Mutating a minibinder against an ABM domain-containing protein

The target was an ABM domain-containing protein from bacteria.

Target sequence: MNNIGLLARIEAKPEYADDIARMLTEALRLAEEEKGTVTWFAFREDATTFGVFDTFENDEDRTEHLRGRIAAALTDAADTMLASAPDIRPVDLLAVKLP

Starting binder sequence: SNARRRSLWWRIEDIFRVVKEIGKRNPAVEEEVEEIEEKFEKAEEVFEEGGSLEEIEELYEEFDEAVDEFLEVLRQ

Backbone model:
Amino acid sequence: MNNIGLLARIEAKPEYADDIARMLTEALRLAEEEKGTVTWFAFREDATTFGVFDTFENDEDRTEHLRGRIAAALTDAADTMLASAPDIRPVDLLAVKLP
Amino acid sequence: SNARRRSLWWRIEDIFRVVKEIGKRNPAVEEEVEEIEEKFEKAEEVFEEGGSLEEIEELYEEFDEAVDEFLEVLRQ
Repeated sequence: MNNIGLLARIEAKPEYADDIARMLTEALRLAEEEKGTVTWFAFREDATTFGVFDTFENDEDRTEHLRGRIAAALTDAADTMLASAPDIRPVDLLAVKLP
Repeated sequence: SNARRRSLWWRIEDIFRVVKEIGKRNPAVEEEVEEIEEKFEKAEEVFEEGGSLEEIEELYEEFDEAVDEFLEVLRQ
């Protein structure tokens, strides 16, 4: 049962916004390889604002995701491509509906 | 480079935030969280004082090892 998650807010520099969109799109393959990541959503809120929402069954899997390749790629890109450091916050899921 | 140095620091910050939250509700990992916090505080000090990429890489490895121990306890 997934009951915890991470919510990331990503603000791209305007000249890198499409590169960030591509990076997040391509990161899906990495998310699919992570057995402990139950759901993973990357989204674009407007031209330069993006987010990622993902869910986990336990603290171990969430912590492993944060040490994983997706988080590494995002933080590695931040200085060049983002307007600010990514804002990644743990959340407790209060309610869940899946297909 | 300065970008790499900041990237490693931001990863430490993000991971520590989650670890601290876990520690608030799981007394079984109290000692491991304290060890991770010590590594975090040292990395913070060195980062803020302008520590080199090599220094931050070494501190990241020490932090990561403490996280490994923490995860071992969680797994039990």

All structures and outcomes described here were computed, and none was tested experimentally.

The first trial combined R4→M and D14→I in the binder's helix 1 with E49→G in helix 2. With these in place, the binder was predicted to bind far better, and it became the parent sequence. Whereas D14 had only grazed target L66, T75 and I88, isoleucine packed against L66 and I88. M4 gave up a salt bridge to target D76, and position 49 made no lasting contact. Removing a charge from a nonpolar patch probably helped, although that mutation was not tested alone.

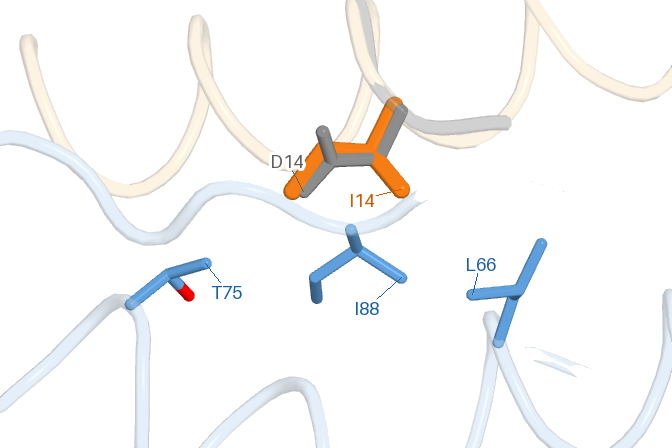
D14→I beside target L66, T75 and I88, with the old side chain gray, the new one orange and target residues blue. In every panel, a dashed line is a polar contact in that particular model; the discussion ignores those that don't recur across predictions.

When the binder underwent I15→Y, I22→K and, in helix 3, L74→R, the complex was expected to form far less readily. Y15 kept the same partners. K22 paired with target D92 but approached the positive R62, while R74 exchanged packing on target D59 and E60 for a salt bridge to D59. The new ion pairs apparently could not repay the lost packing.

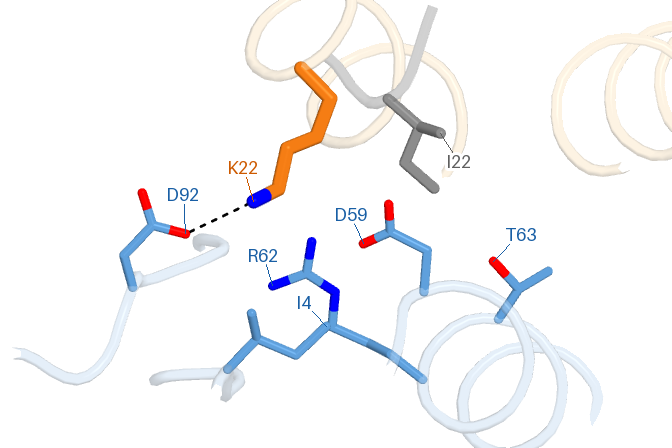
I22→K near target D59, R62 and D92.

Together, M4→I, I14→A and I22→T destabilized the modelled complex. T22 added a hydrogen bond to target D59, but binder S7 lost its hydrogen bonding to target T75, and binder R6 its salt bridge to target D79. A14 still touched target L66 and I88, though a methyl group may have filled the space poorly.

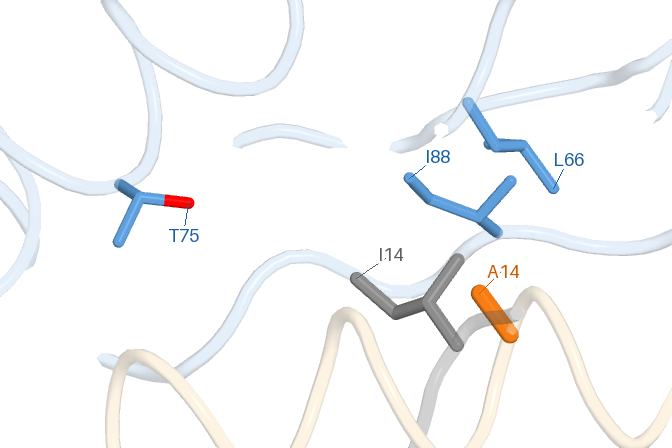
I14→A beside target L66, T75 and I88.

The I14→V variant was expected to bind about as well as the parent sequence, which was retained. Valine held on to target I88 and let go of L66, suggesting that a slightly smaller branched side chain sufficed.

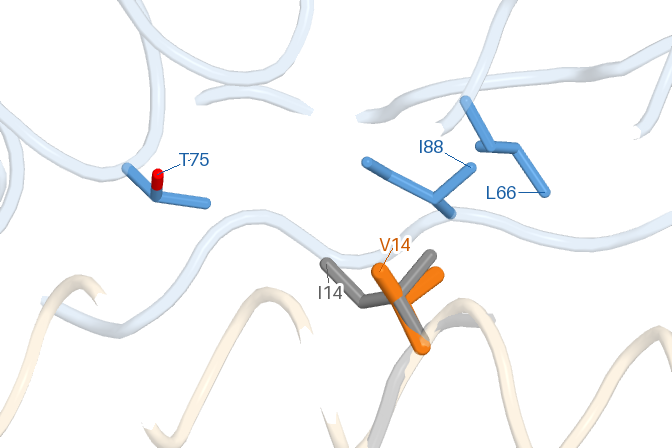
I14→V beside target L66, T75 and I88.

A trial of R11→V, V18→L and E21→D, all in helix 1, gave a binder predicted to be far looser. V11 no longer rested on target A72 and T75, nearby binder S7 lost hydrogen bonds, and D21 lost contact with target P90. L18 kept valine's contacts and added target R62, so the visible losses lay with the shortened side chains.

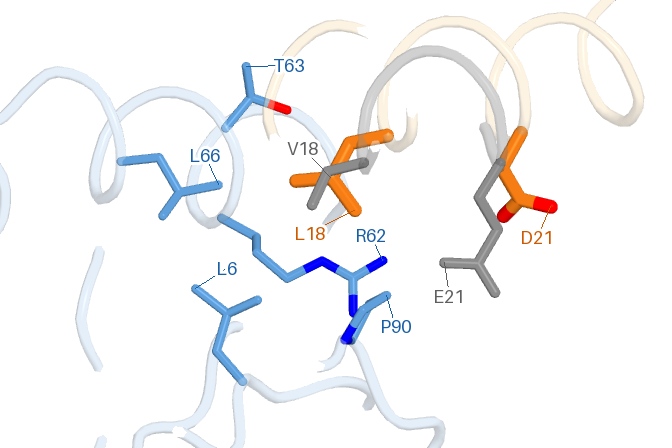
V18→L and E21→D near target R62, L66 and P90.

In the L71→R variant, the computed association was weaker. This helix 3 leucine had lain across target E60, T63 and E64. Arginine formed salt bridges with the glutamates, but left T63 and came close to target R67. Despite its acidic surroundings, the site seemed to prefer nonpolar packing.

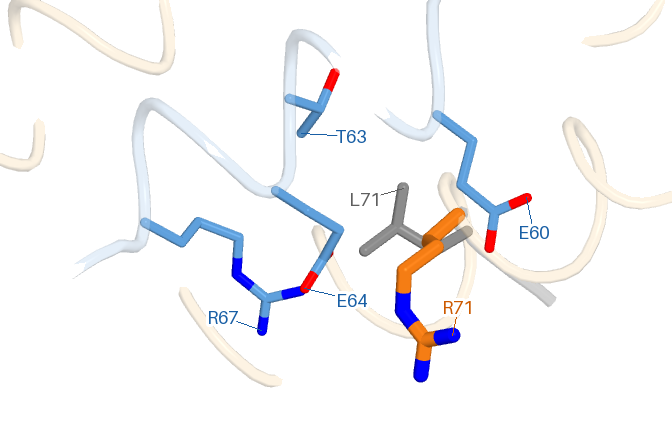
L71→R among target E60, T63, E64 and R67.

With I22→T alone, the binder was predicted to bind better, and it became the parent sequence. Threonine preserved isoleucine's packing against target D59 and added a hydrogen bond to it, a plausible source of the gain. The third trial's setback therefore probably came from the accompanying mutations.

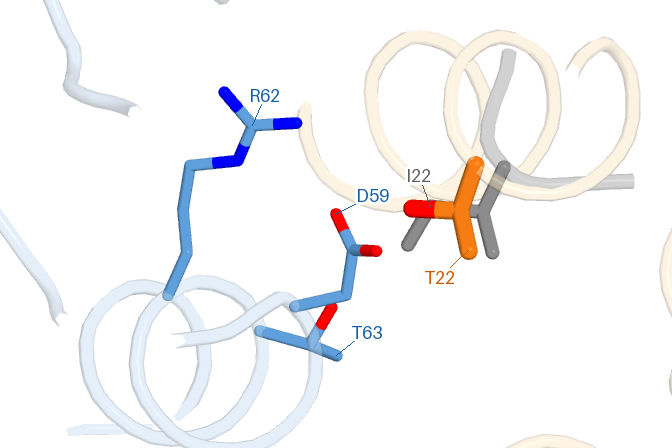
I22→T beside target D59, R62 and T63.

After R11→K, R25→G and D68→Y, the complex was expected to form far less readily. K11 kept arginine's packing and gained a salt bridge to target D76. However, G25 gave up the salt bridge to target D92, and Y68, in helix 3, the one to target R67. Glycine may also have loosened the end of helix 1.

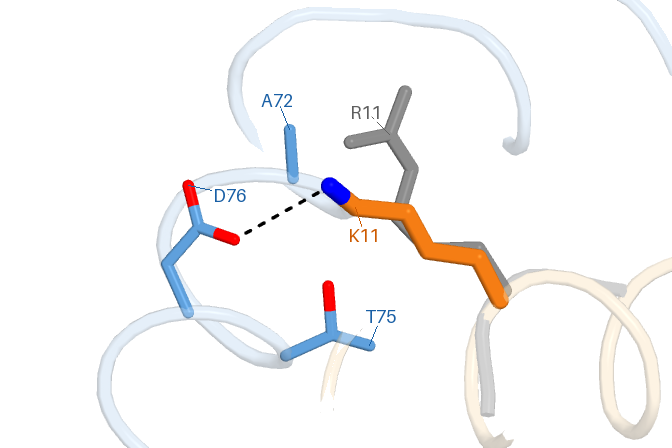
R11→K beside target A72, T75 and D76.

The combination R6→E, I14→Y and E21→L left predicted stability about unchanged and was not kept. Y14 extended the packing to target T75 and P86 and hydrogen-bonded to the P86 backbone, while L21 stayed on target P90. E6 replaced a salt bridge to target D79 with a like-charge approach, so gains and losses may have cancelled.

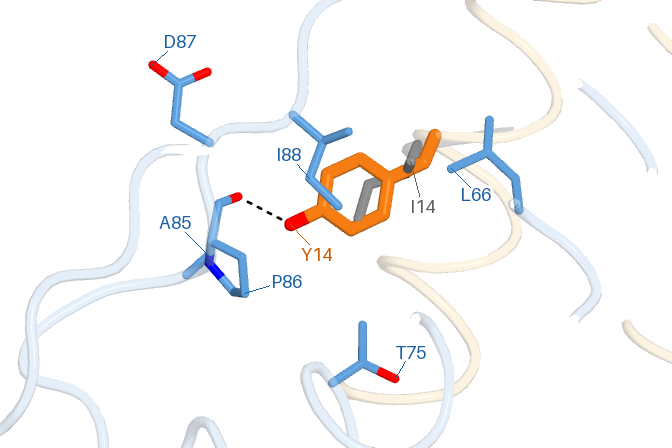
I14→Y among target L66, T75, P86 and I88.

The variant with R6→Y, W10→L and E21→D was expected to bind more tightly, and it became the parent sequence. Y6 traded the salt bridge for packing on target A78 and D79. L10 kept target T75 but gave up tryptophan's reach to A78 and A85. D21 this time stayed on target P90 and paired with R62, despite the nearby negative D92. No mutation could be credited alone.

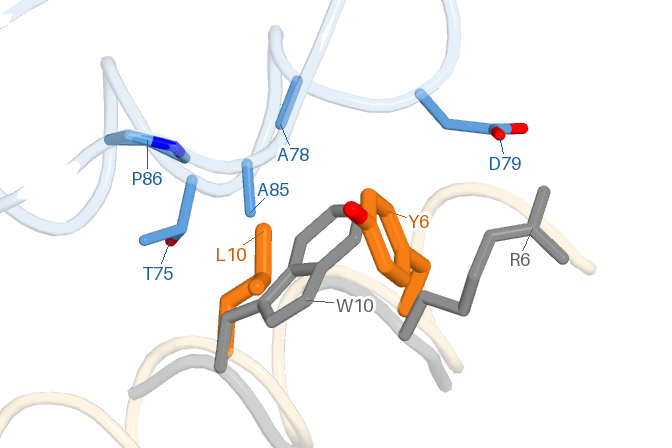
W10→L and R6→Y near target T75, A78, D79 and A85.

R25→K gave a binder predicted to be on par with the parent sequence, which stayed in place. Lysine kept the salt bridge to target D92, and losing the one to D59 was perhaps offset by escaping repulsion from target R62.

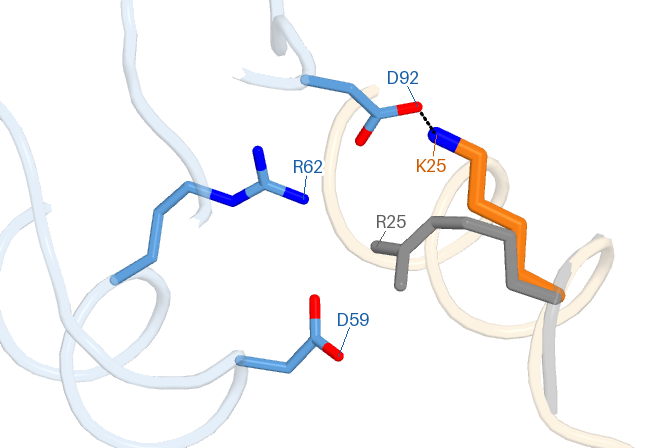
R25→K near target D59, R62 and D92.

In the R75→K variant, the modelled association was about as strong as before, and the mutation was not kept. At the end of helix 3, lysine still leaned on target E60 but lacked arginine's salt bridges to E60 and E64, which apparently contributed little.

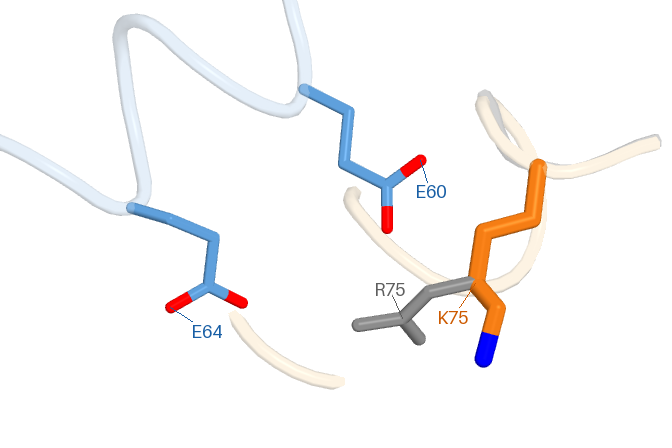
R75→K beside target E60 and E64.

With R11→K, D21→H and L74→R in place, the binder was predicted to bind far worse. K11 added polar contacts with target T75 and D76, and R74 paired with target D59 and E60. Against this, H21 lost the salt bridge to target R62, and binder R75 lost its hold on target E60. These exchanges did not clearly explain so large a decline.

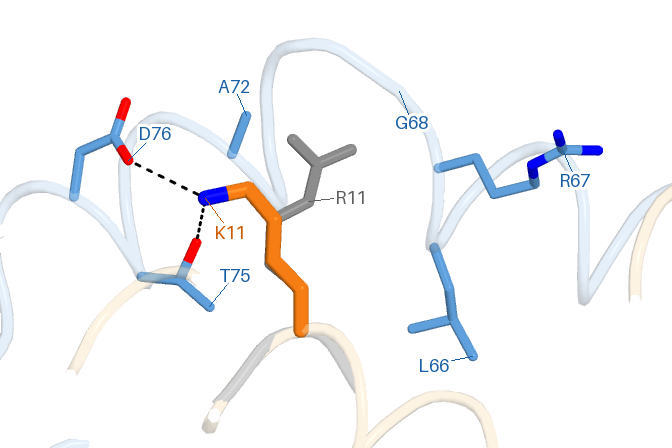
R11→K near target A72, T75 and D76.

When the binder underwent R11→T, L71→D and R75→Y, the complex was expected to form far less readily. T11 swapped packing on target A72 and T75 for a hydrogen bond to T75. D21 was untouched, but the new D71 lost leucine's broad packing and sat near the negative target E64, though it paired with R67. Y75 kept only its packing on target E60. Lost packing on both helices was a likely cause.

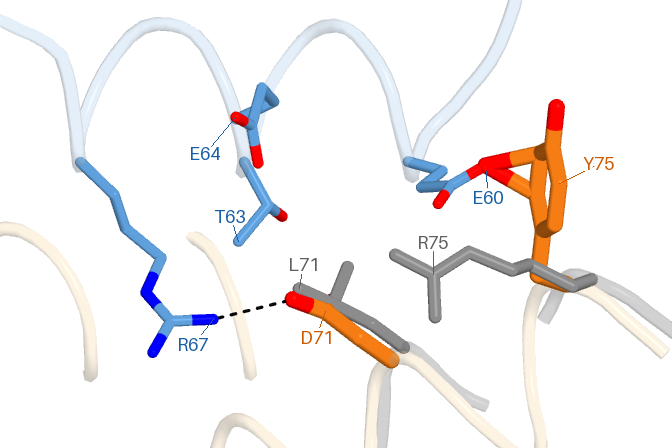
L71→D and R75→Y near target E60, T63, E64 and R67.

Together, Y6→W, V18→A and D21→M destabilized the predicted complex. W6 merely brushed target D79. Where V18 had nestled among target L6, R62, L66 and P90, alanine reached only P90. M21 spread along target P90, V91 and D92, which seemingly did not make up for these losses and its missing salt bridge to R62.

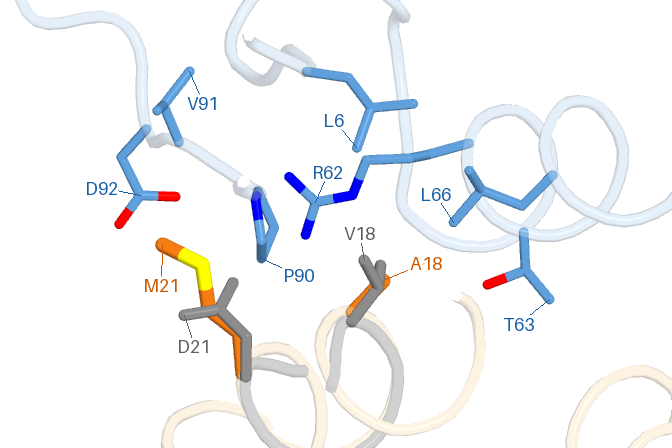
V18→A and D21→M among target L6, R62, L66, P90 and D92.

The variant with V18→K, D21→N and R75→E was expected to bind far less tightly. It could not be placed reliably on the target, so contacts offered no explanation. A lysine in valine's largely nonpolar niche and a glutamate facing target E60 and E64 were both plausible liabilities.

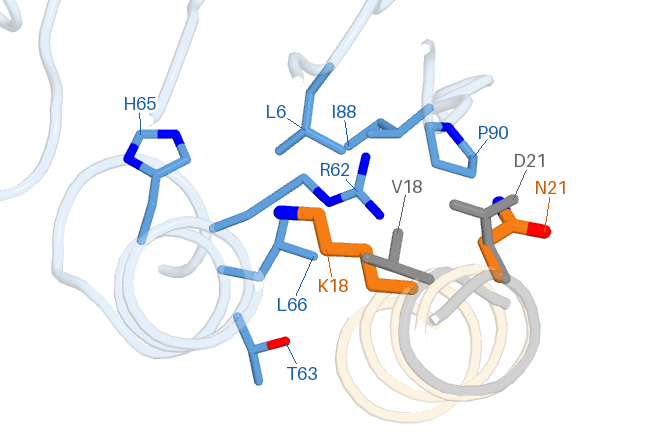
V18→K and D21→N, laid onto the parent sequence's pose, near target L6, R62, L66 and P90.

Y6→Q, D64→N and L71→V gave a binder predicted to be roughly level with the parent sequence, which was retained. Q6 left target A78 and D79, while N64, in helix 3, replaced a salt bridge to target R67 with hydrogen bonding. V71 still rested against target T63 and E64, consistent with that site accepting a smaller nonpolar residue.

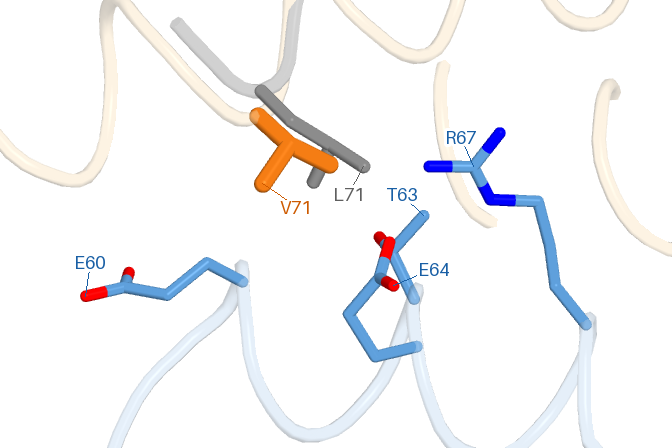
L71→V among target E60, T63, E64 and R67.

The best design overall came from the tenth trial and was predicted to bind far better than the start. It carried R4→M, R6→Y, W10→L, D14→I, E21→D, I22→T and E49→G.

Final binder sequence: SNAMRYSLWLRIEIIFRVVKDTGKRNPAVEEEVEEIEEKFEKAEEVFEGGGSLEEIEELYEEFDEAVDEFLEVLRQ

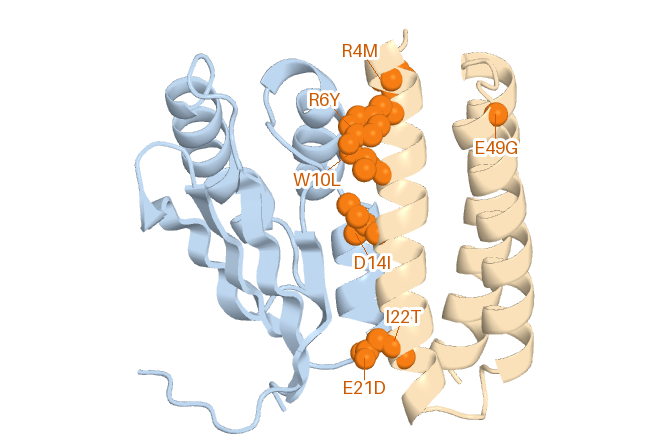
The final complex, with the target pale blue, the binder pale orange and side chains that differ from the start as orange spheres.

The predictions favored a binder that set nonpolar side chains from helices 1 and 3 against the target, with polar contacts around them. Position 14 suited isoleucine or valine against the target's L66 and I88 patch, and tyrosine was tolerated in combination. Position 18 did best as valine beside target L66 and P90, position 71 as leucine or valine over target T63 and E64, and position 22 as threonine bonded to target D59. The favored design also kept binder S7 and R11 at target T75, D21 at target R62, a positive residue 25 at target D92, D68 at target R67, and L74 over target D59 and E60, although their separate contributions were not established.

The predictions argued against charges at binder positions 14 and 71 and, on the evidence of combined mutations, against charges at 18, 22 and 74 or replacing R11. Although the target's surface was rich in acidic residues, variants that traded existing packing for new salt bridges repeatedly had weaker predicted binding.